# Designing a minibinder against a universal stress protein

The target is a universal stress protein from an Actinomycetota bacterium.

Target sequence: MNTVRKIVVGIDGSQSSINALTWALHEAKRHSAAVHVVHVWSLPLAVDPMGGVIFSPVEEFRSAAEGVLKRTLETVKSLVGDTKITSTVEYGSASQHLLDAASTADMVVVGRRGHGGFLGLLIGSVAEQIAHHAKCPAVIVPL

Starting binder: MEIEYEGATIVVEEKDGKVYIEIEAGDDYAYFFPKLENVKSPEDSLEKYEEFVRNLIDFLESR

Predicted starting complex, target first:
Amino acid sequence: MNTVRKIVVGIDGSQSSINALTWALHEAKRHSAAVHVVHVWSLPLAVDPMGGVIFSPVEEFRSAAEGVLKRTLETVKSLVGDTKITSTVEYGSASQHLLDAASTADMVVVGRRGHGGFLGLLIGSVAEQIAHHAKCPAVIVPL
Amino acid sequence: MEIEYEGATIVVEEKDGKVYIEIEAGDDYAYFFPKLENVKSPEDSLEKYEEFVRNLIDFLESR
């Protein structure tokens, strides 16, 4: 395994993503590595029966996403210690943003979610994409 | 391939050209997808990632 200097963690406010961040913070201390936390939000698309586009309250969804990241960071605040931690909120595809962030990281960590899936494992669709496509080692942490 | 290590069950599998390590401890599972091109045995994986695997076991048991 290469020297671990940067760990990317994907979070979505779920307990499994908080557990993933918790584990990543413990691992980062062992390597004196930095942790970069990524939360990705999107807008639900709704199409009326006539094919029109229905507006979504963008600012409410953006604000909620920023709240998720803030609450998650507060939840783990006592674990941060001297570890360098950075964070971002991104719009769009969670798997794409995490894969992009992972391309410059030594490890990517996400929570285990969902029911059955990739390789017959009980993991969510984002974890599945990360396991399949990440260019660095991937860790999937349970609930 | 399956072994017992420090009270945990470690399974090393290969599917779709990807090697992954399933770590079962504390009534739950974590999955590790290392960038290993060849895995001859679970012991080879443990030799390369022993400290990492032990830390995961400890985490799963302490939750």
């Amino acid at each position: 395994m290469n020297t671990v200097r940067k760990i990317v963690v994907g979070i979505d406010g779920s307990q499994s993503s908080i557990n993933a961040l918790t584990w990543a913070l413990h691992e980062a201390k062992r390597h004196s590595a930095a942790v970069h936390v990524v939360h990705v939000w999107s807008l639900p698309l709704a199409v009326d029966p006539m094919g029109g586009v229905i507006f979504s309250p963008v600012e409410e969804f953006r604000s909620a996403a920023e709240g998720v990241l803030k609450r998650t960071l507060e939840t783990v605040k006592s674990l941060v210690g001297d570890t360098k931690i950075t964070s971002t909120v991104e719009y769009g595809s969670a798997s794409q943003h995490l894969l992009d962030a992972a391309s410059t990281a030594d490890m990517v960590v996400v929570g285990r979610r969902g029911h059955g899936g990739f390789l017959g494992l009980l993991i969510g669709s984002v974890a599945e994409q990360i396991a399949h496509h990440a260019k660095c080692p991937a860790v999937i942490v349970p609930l | 391939m399956e072994i017992e290590y420090e009270g945990a069950t470690i399974v090393v599998e290969e599917k779709d050209g990807k090697v992954y390590i399933e770590i079962e401890a504390g009534d739950d599972y974590a999955y590790f997808f290392p960038k290993l091109e060849n895995v001859k045995s679970p012991e080879d994986s443990l030799e390369k990632y022993e400290e990492f695997v032990r830390n995961l076991i400890d985490f799963l048991e302490s939750r």

Every structure here is a prediction, and every binding outcome is inferred from those structures rather than measured.

## The binder's strands and helix

Binder Lys18 packs on target His132 and hydrogen-bonds to its backbone, while binder Asp28 rests on target Pro142. What does Lys18Phe/Asp28Leu do? Computed binding goes down sharply, and the mutant has no reliable pose. Phenylalanine cannot make lysine's hydrogen bond, which may matter, but either mutation could be responsible.

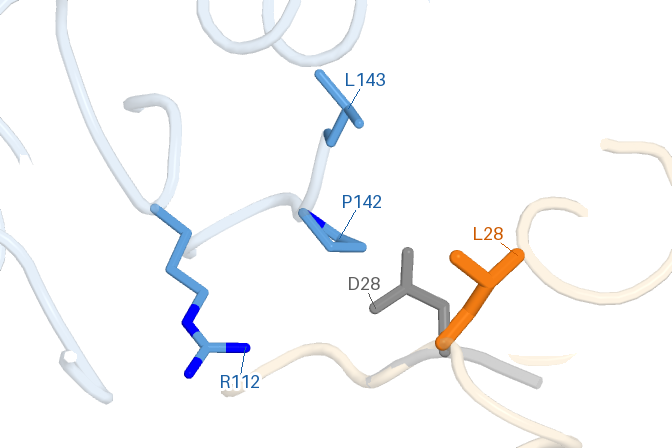
Asp28Leu near target Arg112, Pro142 and Leu143, with the old side chain gray, the new one orange and target residues blue. These views use one predicted model apiece and draw its polar contacts as dashes; the text follows the consensus of the predictions, so the two can differ.

On the binder's fourth strand, Tyr31 pairs backbone to backbone with target Ile140 and packs against it, Arg112, Leu121 and Ile123. Binder Phe32 touches the target's Met1, Pro137 and Val139. How does Tyr31Arg/Phe32Tyr fare? It ranks far lower, with no trustworthy placement. Added charge and polarity probably suit this largely hydrophobic surface poorly.

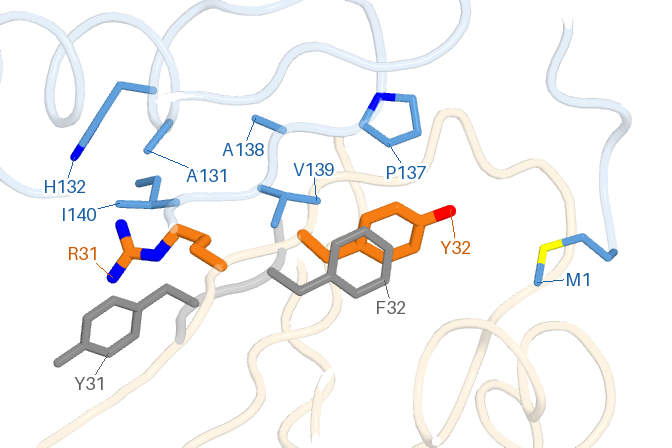
Tyr31Arg/Phe32Tyr near target Met1, Pro137, Val139 and Ile140.

In the binder's helix, Phe59 lies against target Thr22 and Trp23. What happens with Phe59Leu? Predicted affinity decreases, and the pose becomes uncertain. Leucine is also hydrophobic, so the size or flat face of the ring may be what counts.

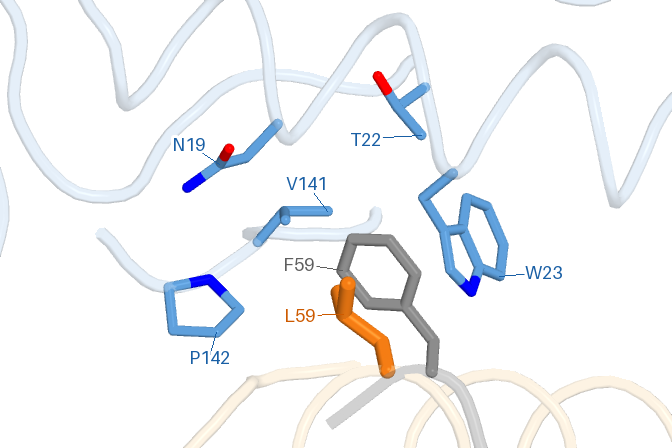
Phe59Leu beside target Asn19, Thr22 and Trp23.

A turn earlier, binder Asn55 touches target Arg30. What about Asn55Phe? Computed binding drops steeply, and no convincing complex emerges. A bulky ring without hydrogen-bonding groups is probably a poor partner for the target's charged Arg30 and nearby Glu27.

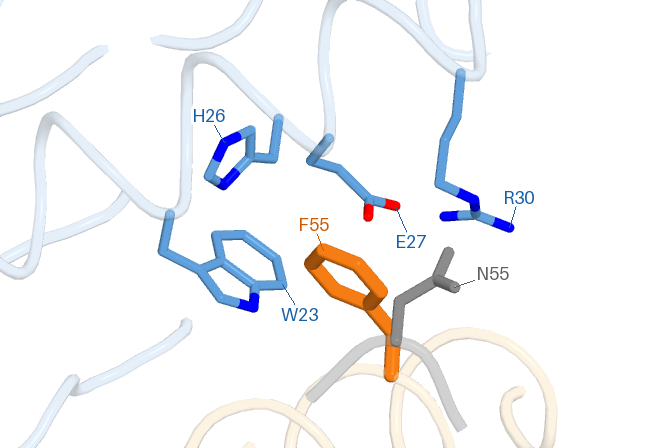
Asn55Phe beside target Trp23, His26, Glu27 and Arg30.

Tyr20, on the binder's third strand, packs on target Leu121. Does Tyr20Gln change the prediction? It ranks about the same, and the starting design stays. Glutamine finds no lasting contact, and binder Lys18 loses its hydrogen bond, so neither interaction seems essential here.

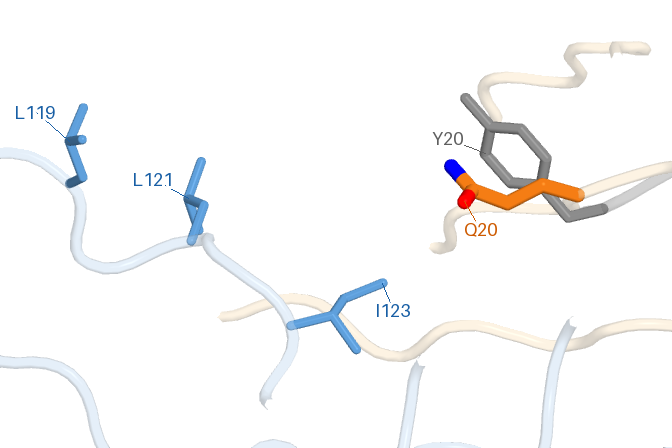
Tyr20Gln near target Leu119, Leu121 and Ile123.

Binder Phe33 packs on the target's Leu119, Ala131 and Ile140 and pairs with its Ala138 backbone, while binder Asn55 touches target Arg30. Where does Phe33Ile/Asn55His land? Predicted affinity increases greatly, making this the best design so far. Ile33 keeps the backbone pairing and packs on target Ala131, Ala138 and Ile140. His55 packs against and hydrogen-bonds to target Glu27 and Arg30. Isoleucine favors strands and histidine suits polar neighbors, so both may contribute.

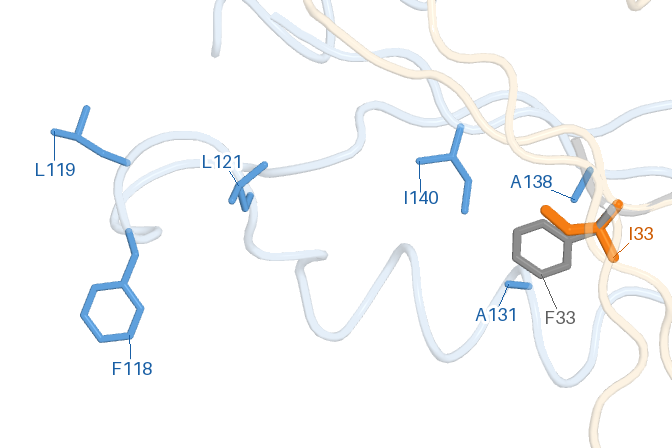
Phe33Ile among target Leu119, Ala131, Ala138 and Ile140.

## The paired strand and the helix beside it

Binder Tyr29 packs on target Arg112 and hydrogen-bonds to it through its own backbone, while binder Phe32 covers target Pro137 and Val139. What follows from Tyr29Trp/Phe32Arg? The mutant ranks much lower and cannot be placed with confidence. A charge on that hydrophobic patch is a plausible cause, though the larger tryptophan may share the blame.

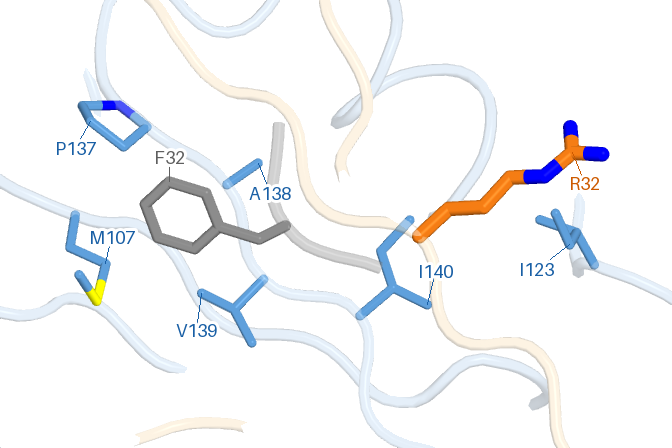
Phe32Arg overlaid on the earlier design's pose, near target Met107, Pro137 and Val139.

Binder Ala30 only grazes target Ile140 and Pro142. What does Ala30Leu bring? Computed binding goes down a long way. Leucine makes no firmer contact, while binder Asp28 loses its salt bridge to target Arg112 and binder Phe32 leaves target Val139. The extra bulk may disturb how the strand sits.

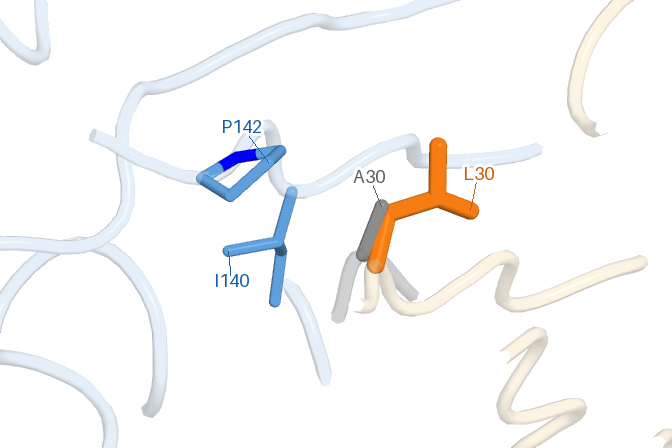
Ala30Leu beside target Ile140 and Pro142.

From the helix, binder Phe52 touches the target's Asn2, Val4, Glu27, His31 and Met107. How does Phe52Tyr compare? Predicted affinity is essentially unchanged, and phenylalanine stays. Tyrosine keeps target Glu27, His31 and Met107 but loses Asn2 and Val4, suggesting that this partly polar site can accommodate a hydroxyl.

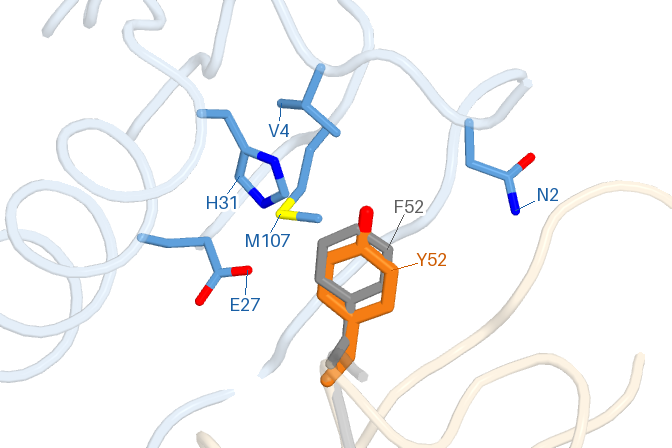
Phe52Tyr among target Asn2, Val4, Glu27, His31 and Met107.

Binder Tyr29 contacts target Arg112, and binder Tyr31 packs on target Ile123 and Ile140. What comes of Tyr29Val/Tyr31Leu? It ranks lower. Val29 only brushes target Arg112 and Pro142. Leu31 keeps the backbone pairing and packing with target Ile140 but no longer reaches Ile123, and binder Ile33 loses its packing on Ile140. Thinner hydrophobic coverage may be the cost.

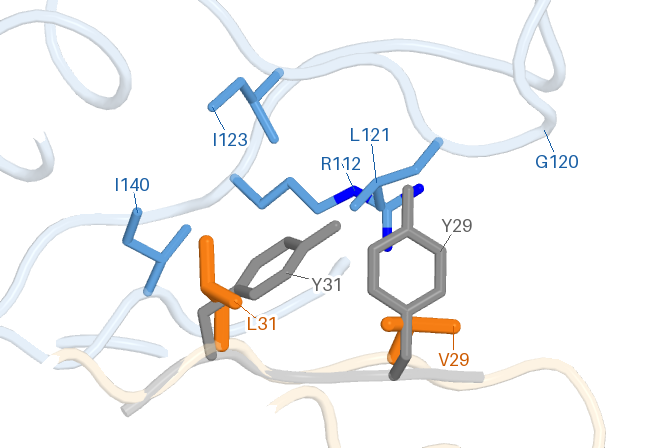
Tyr29Val/Tyr31Leu near target Arg112, Ile123 and Ile140.

Take Tyr29 off target Arg112 again, and also change binder His55, which hydrogen-bonds to target Glu27 and Arg30. How does Tyr29Val/His55Asn do? Computed binding goes down. Val29 again makes little contact, while Asn55 loses the hydrogen bond to Arg30 and the packing on Glu27. Asparagine may bridge that charged pair less well.

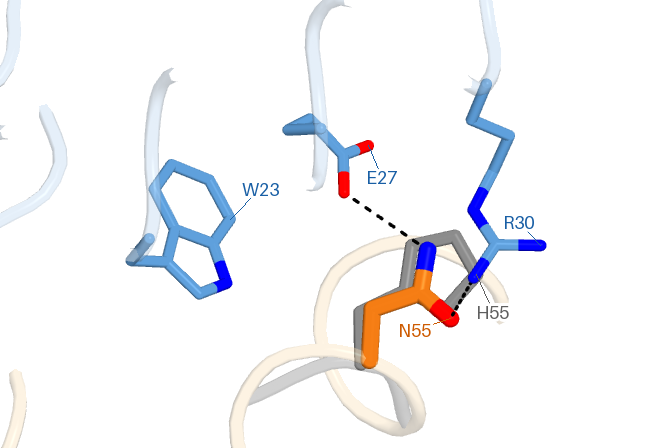
His55Asn beside target Trp23, Glu27 and Arg30.

Binder Ile33 nestles among target Ala131, Ala138 and Ile140. What is the effect of Ile33Glu? Predicted affinity decreases sharply, and no dependable pose remains. Burying a carboxylate there would probably cost it its water with nothing in return.

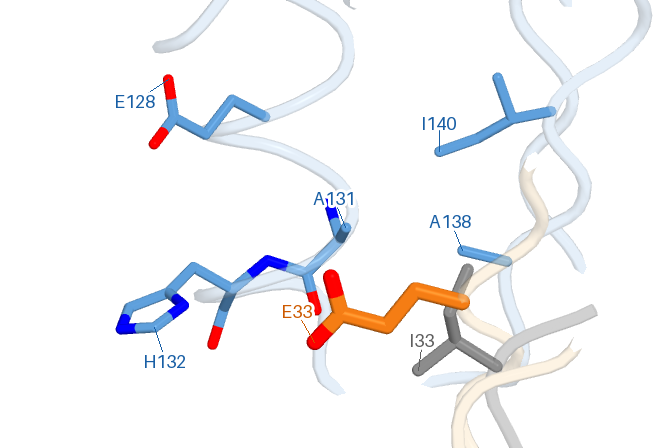
Ile33Glu overlaid on the earlier design's pose, near target Glu128, Ala131, Ala138 and Ile140.

Return to binder Phe52, whose partners include target Val4, His31 and Met107. What does Phe52Ile do? The ranking hardly moves, and the mutation is not kept. Isoleucine trades the old contacts for target Trp23, while binder His55 gains a hydrogen bond to Trp23 and loses the one to target Arg30. The helix seems to have more than one workable arrangement.

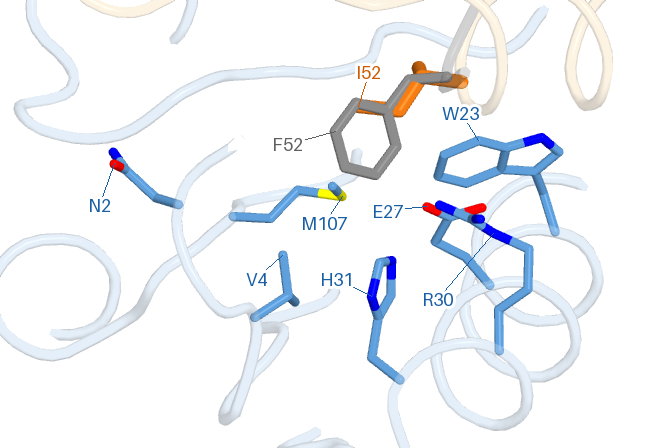
Phe52Ile near target Val4, Trp23, Glu27, His31 and Met107.

And what of Tyr29Val alone, replacing the ring that packs on target Arg112? Computed binding goes up, giving a new best design so far. The contacts do not explain it: valine scarcely touches the target, and binder Asp28 loses its salt bridge, although binder Phe59 gains target Thr22. Valine's preference for strands may help. This result points to Tyr31Leu and His55Asn as the costly halves of the earlier pairs.

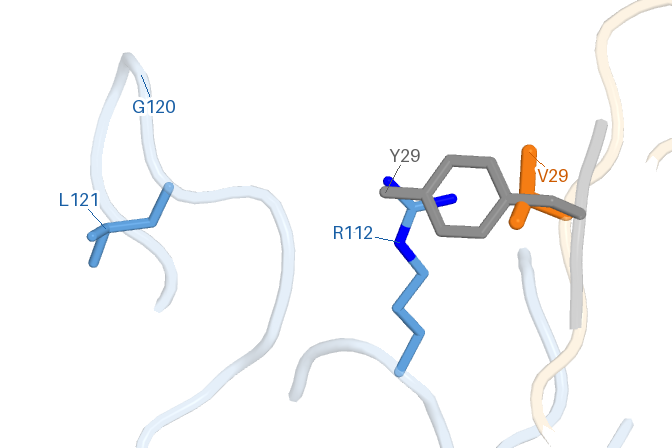
Tyr29Val near target Arg112, Gly120 and Leu121.

Next door, binder Ala30 still makes only glancing contact with target Ile140 and Pro142. How does Ala30Gly fare? It ranks far lower. The local contacts stay marginal, but binder Lys48, Tyr49 and Phe52 all lose target Asn2. Since leucine also ranks far lower, alanine may hold the strand in shape, with more rigidity than glycine and less bulk than leucine.

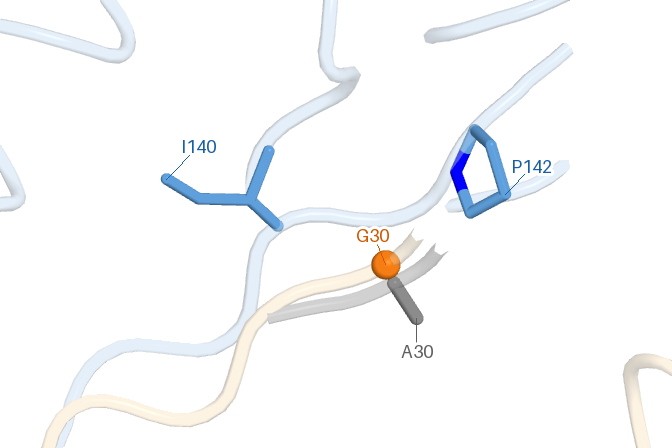
Ala30Gly beside target Ile140 and Pro142.

## Around target His132, Pro137 and Trp23

Binder Lys18 now only packs on target His132, and binder Glu24 has no lasting target contact. What does Lys18Arg/Glu24Arg change? Predicted affinity increases, and both mutations are carried forward. Arg18 hydrogen-bonds to the backbone of target Ala131, His132 and Ala134, where a helix ends and would leave carbonyls exposed. Arg24 makes no steady contact, so Arg18 is the likelier contributor, though neither is tested alone.

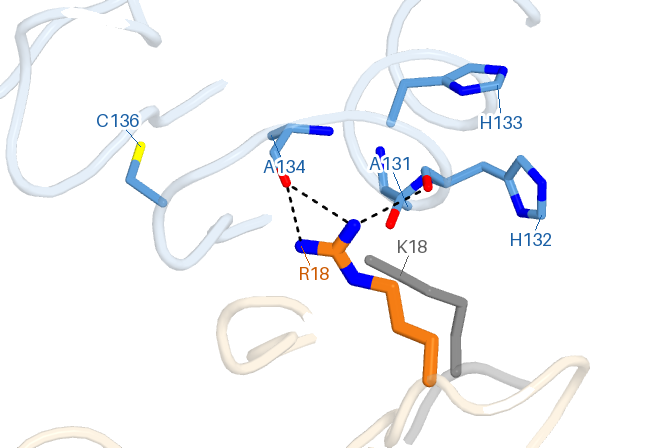
Lys18Arg beside target Ala131, His132, His133 and Ala134.

Binder Phe32 lies on target Pro137 and Val139, and binder Leu56 on target Trp23 and Val139. What happens with Phe32Trp/Leu56Trp? Computed binding falls heavily, and the complex is no longer confidently predicted. Both positions face Val139, so the tryptophans may crowd each other or the target.

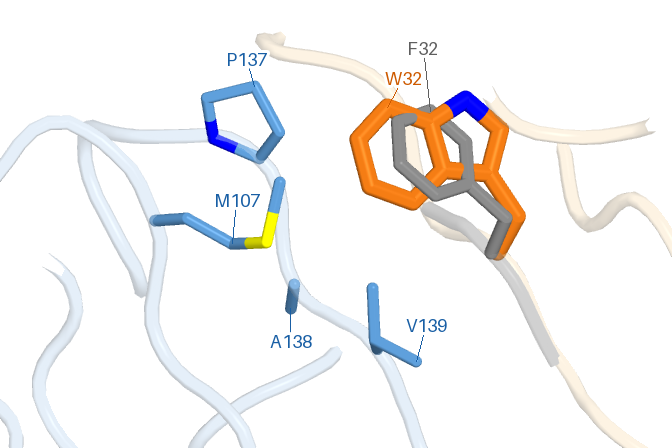
Phe32Trp near target Met107, Pro137, Ala138 and Val139.

Pro34, on the binder's paired strand, hardly reaches target Pro137. Where does Pro34Val rank? It ranks higher and becomes the best design so far. Valine packs on Pro137, while binder Phe32 gains target Met107 and binder Arg18 gains target His133. Replacing proline also restores a backbone NH and probably allows a more regular strand.

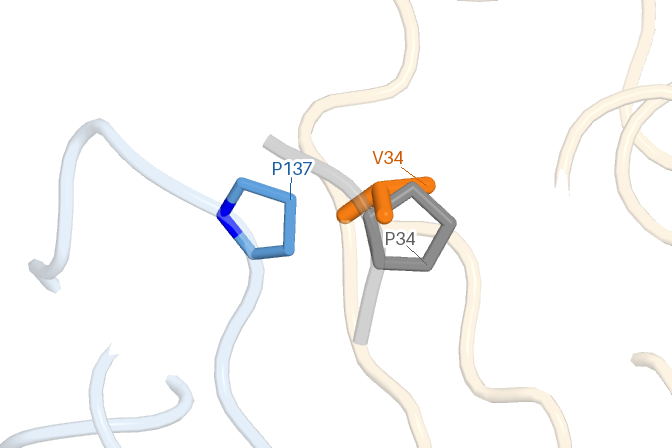
Pro34Val beside target Pro137.

Binder Phe59 now spans target Asn19, Thr22 and Trp23. What does Phe59Asp do? Predicted affinity decreases, so phenylalanine stays. Aspartate keeps only the contact with Trp23. Together with the leucine result, this suggests that a broad ring covers the site better than a smaller side chain, whether charged or hydrophobic.

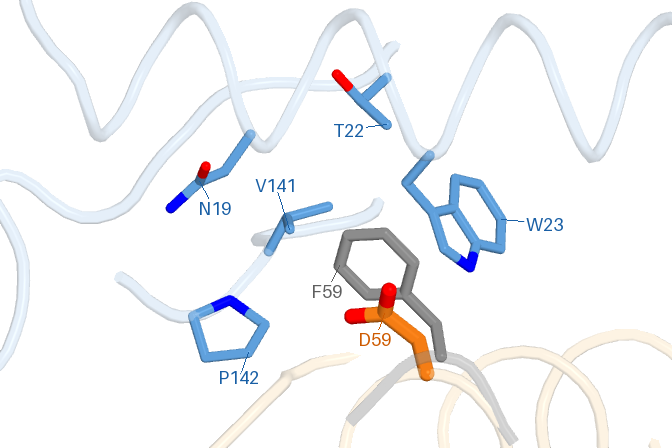
Phe59Asp beside target Asn19, Thr22 and Trp23.

## The whole interface

The best design overall carries Lys18Arg/Glu24Arg/Tyr29Val/Phe33Ile/Pro34Val/Asn55His. It ranks far higher than the starting design, and its interface is confidently predicted.

Final binder: MEIEYEGATIVVEEKDGRVYIEIRAGDDVAYFIVKLENVKSPEDSLEKYEEFVRHLIDFLESR

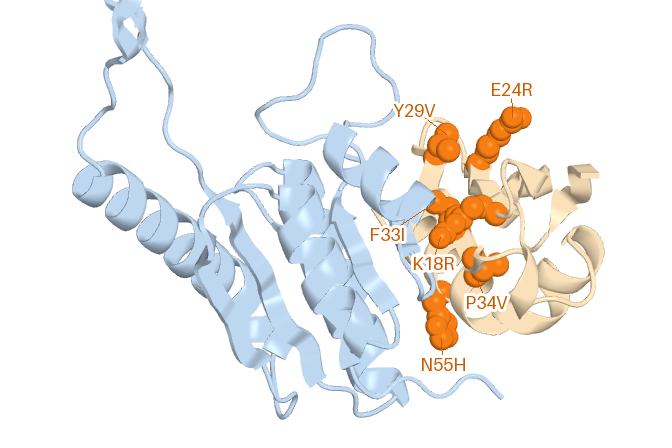
The final complex, with the target pale blue, the binder pale orange and side chains that differ from the start as orange spheres.

What does this target want from a binder? The predictions favor a strand that pairs with the target's Ala138 and Ile140 backbone and covers the surrounding hydrophobic surface. In the binder, that means tyrosine at 31, phenylalanine at 32, isoleucine at 33 and valine at 34. Valine at 29 and alanine at 30 are also preferred, despite making little contact.

Along the binder's helix, the predictions favor histidine at 55 against target Glu27 and Arg30, and phenylalanine at 59 against target Trp23, with Leu56 retained between them. Position 52 accepts phenylalanine, tyrosine or isoleucine. Arginine at binder position 18 appears well suited to the target backbone around His132.

The predictions argue against charge at binder position 33, and probably at 31 and 32. They also disfavor leucine or glycine at 30, phenylalanine at 55, smaller side chains at 31 or 59, and tryptophans together at 32 and 56.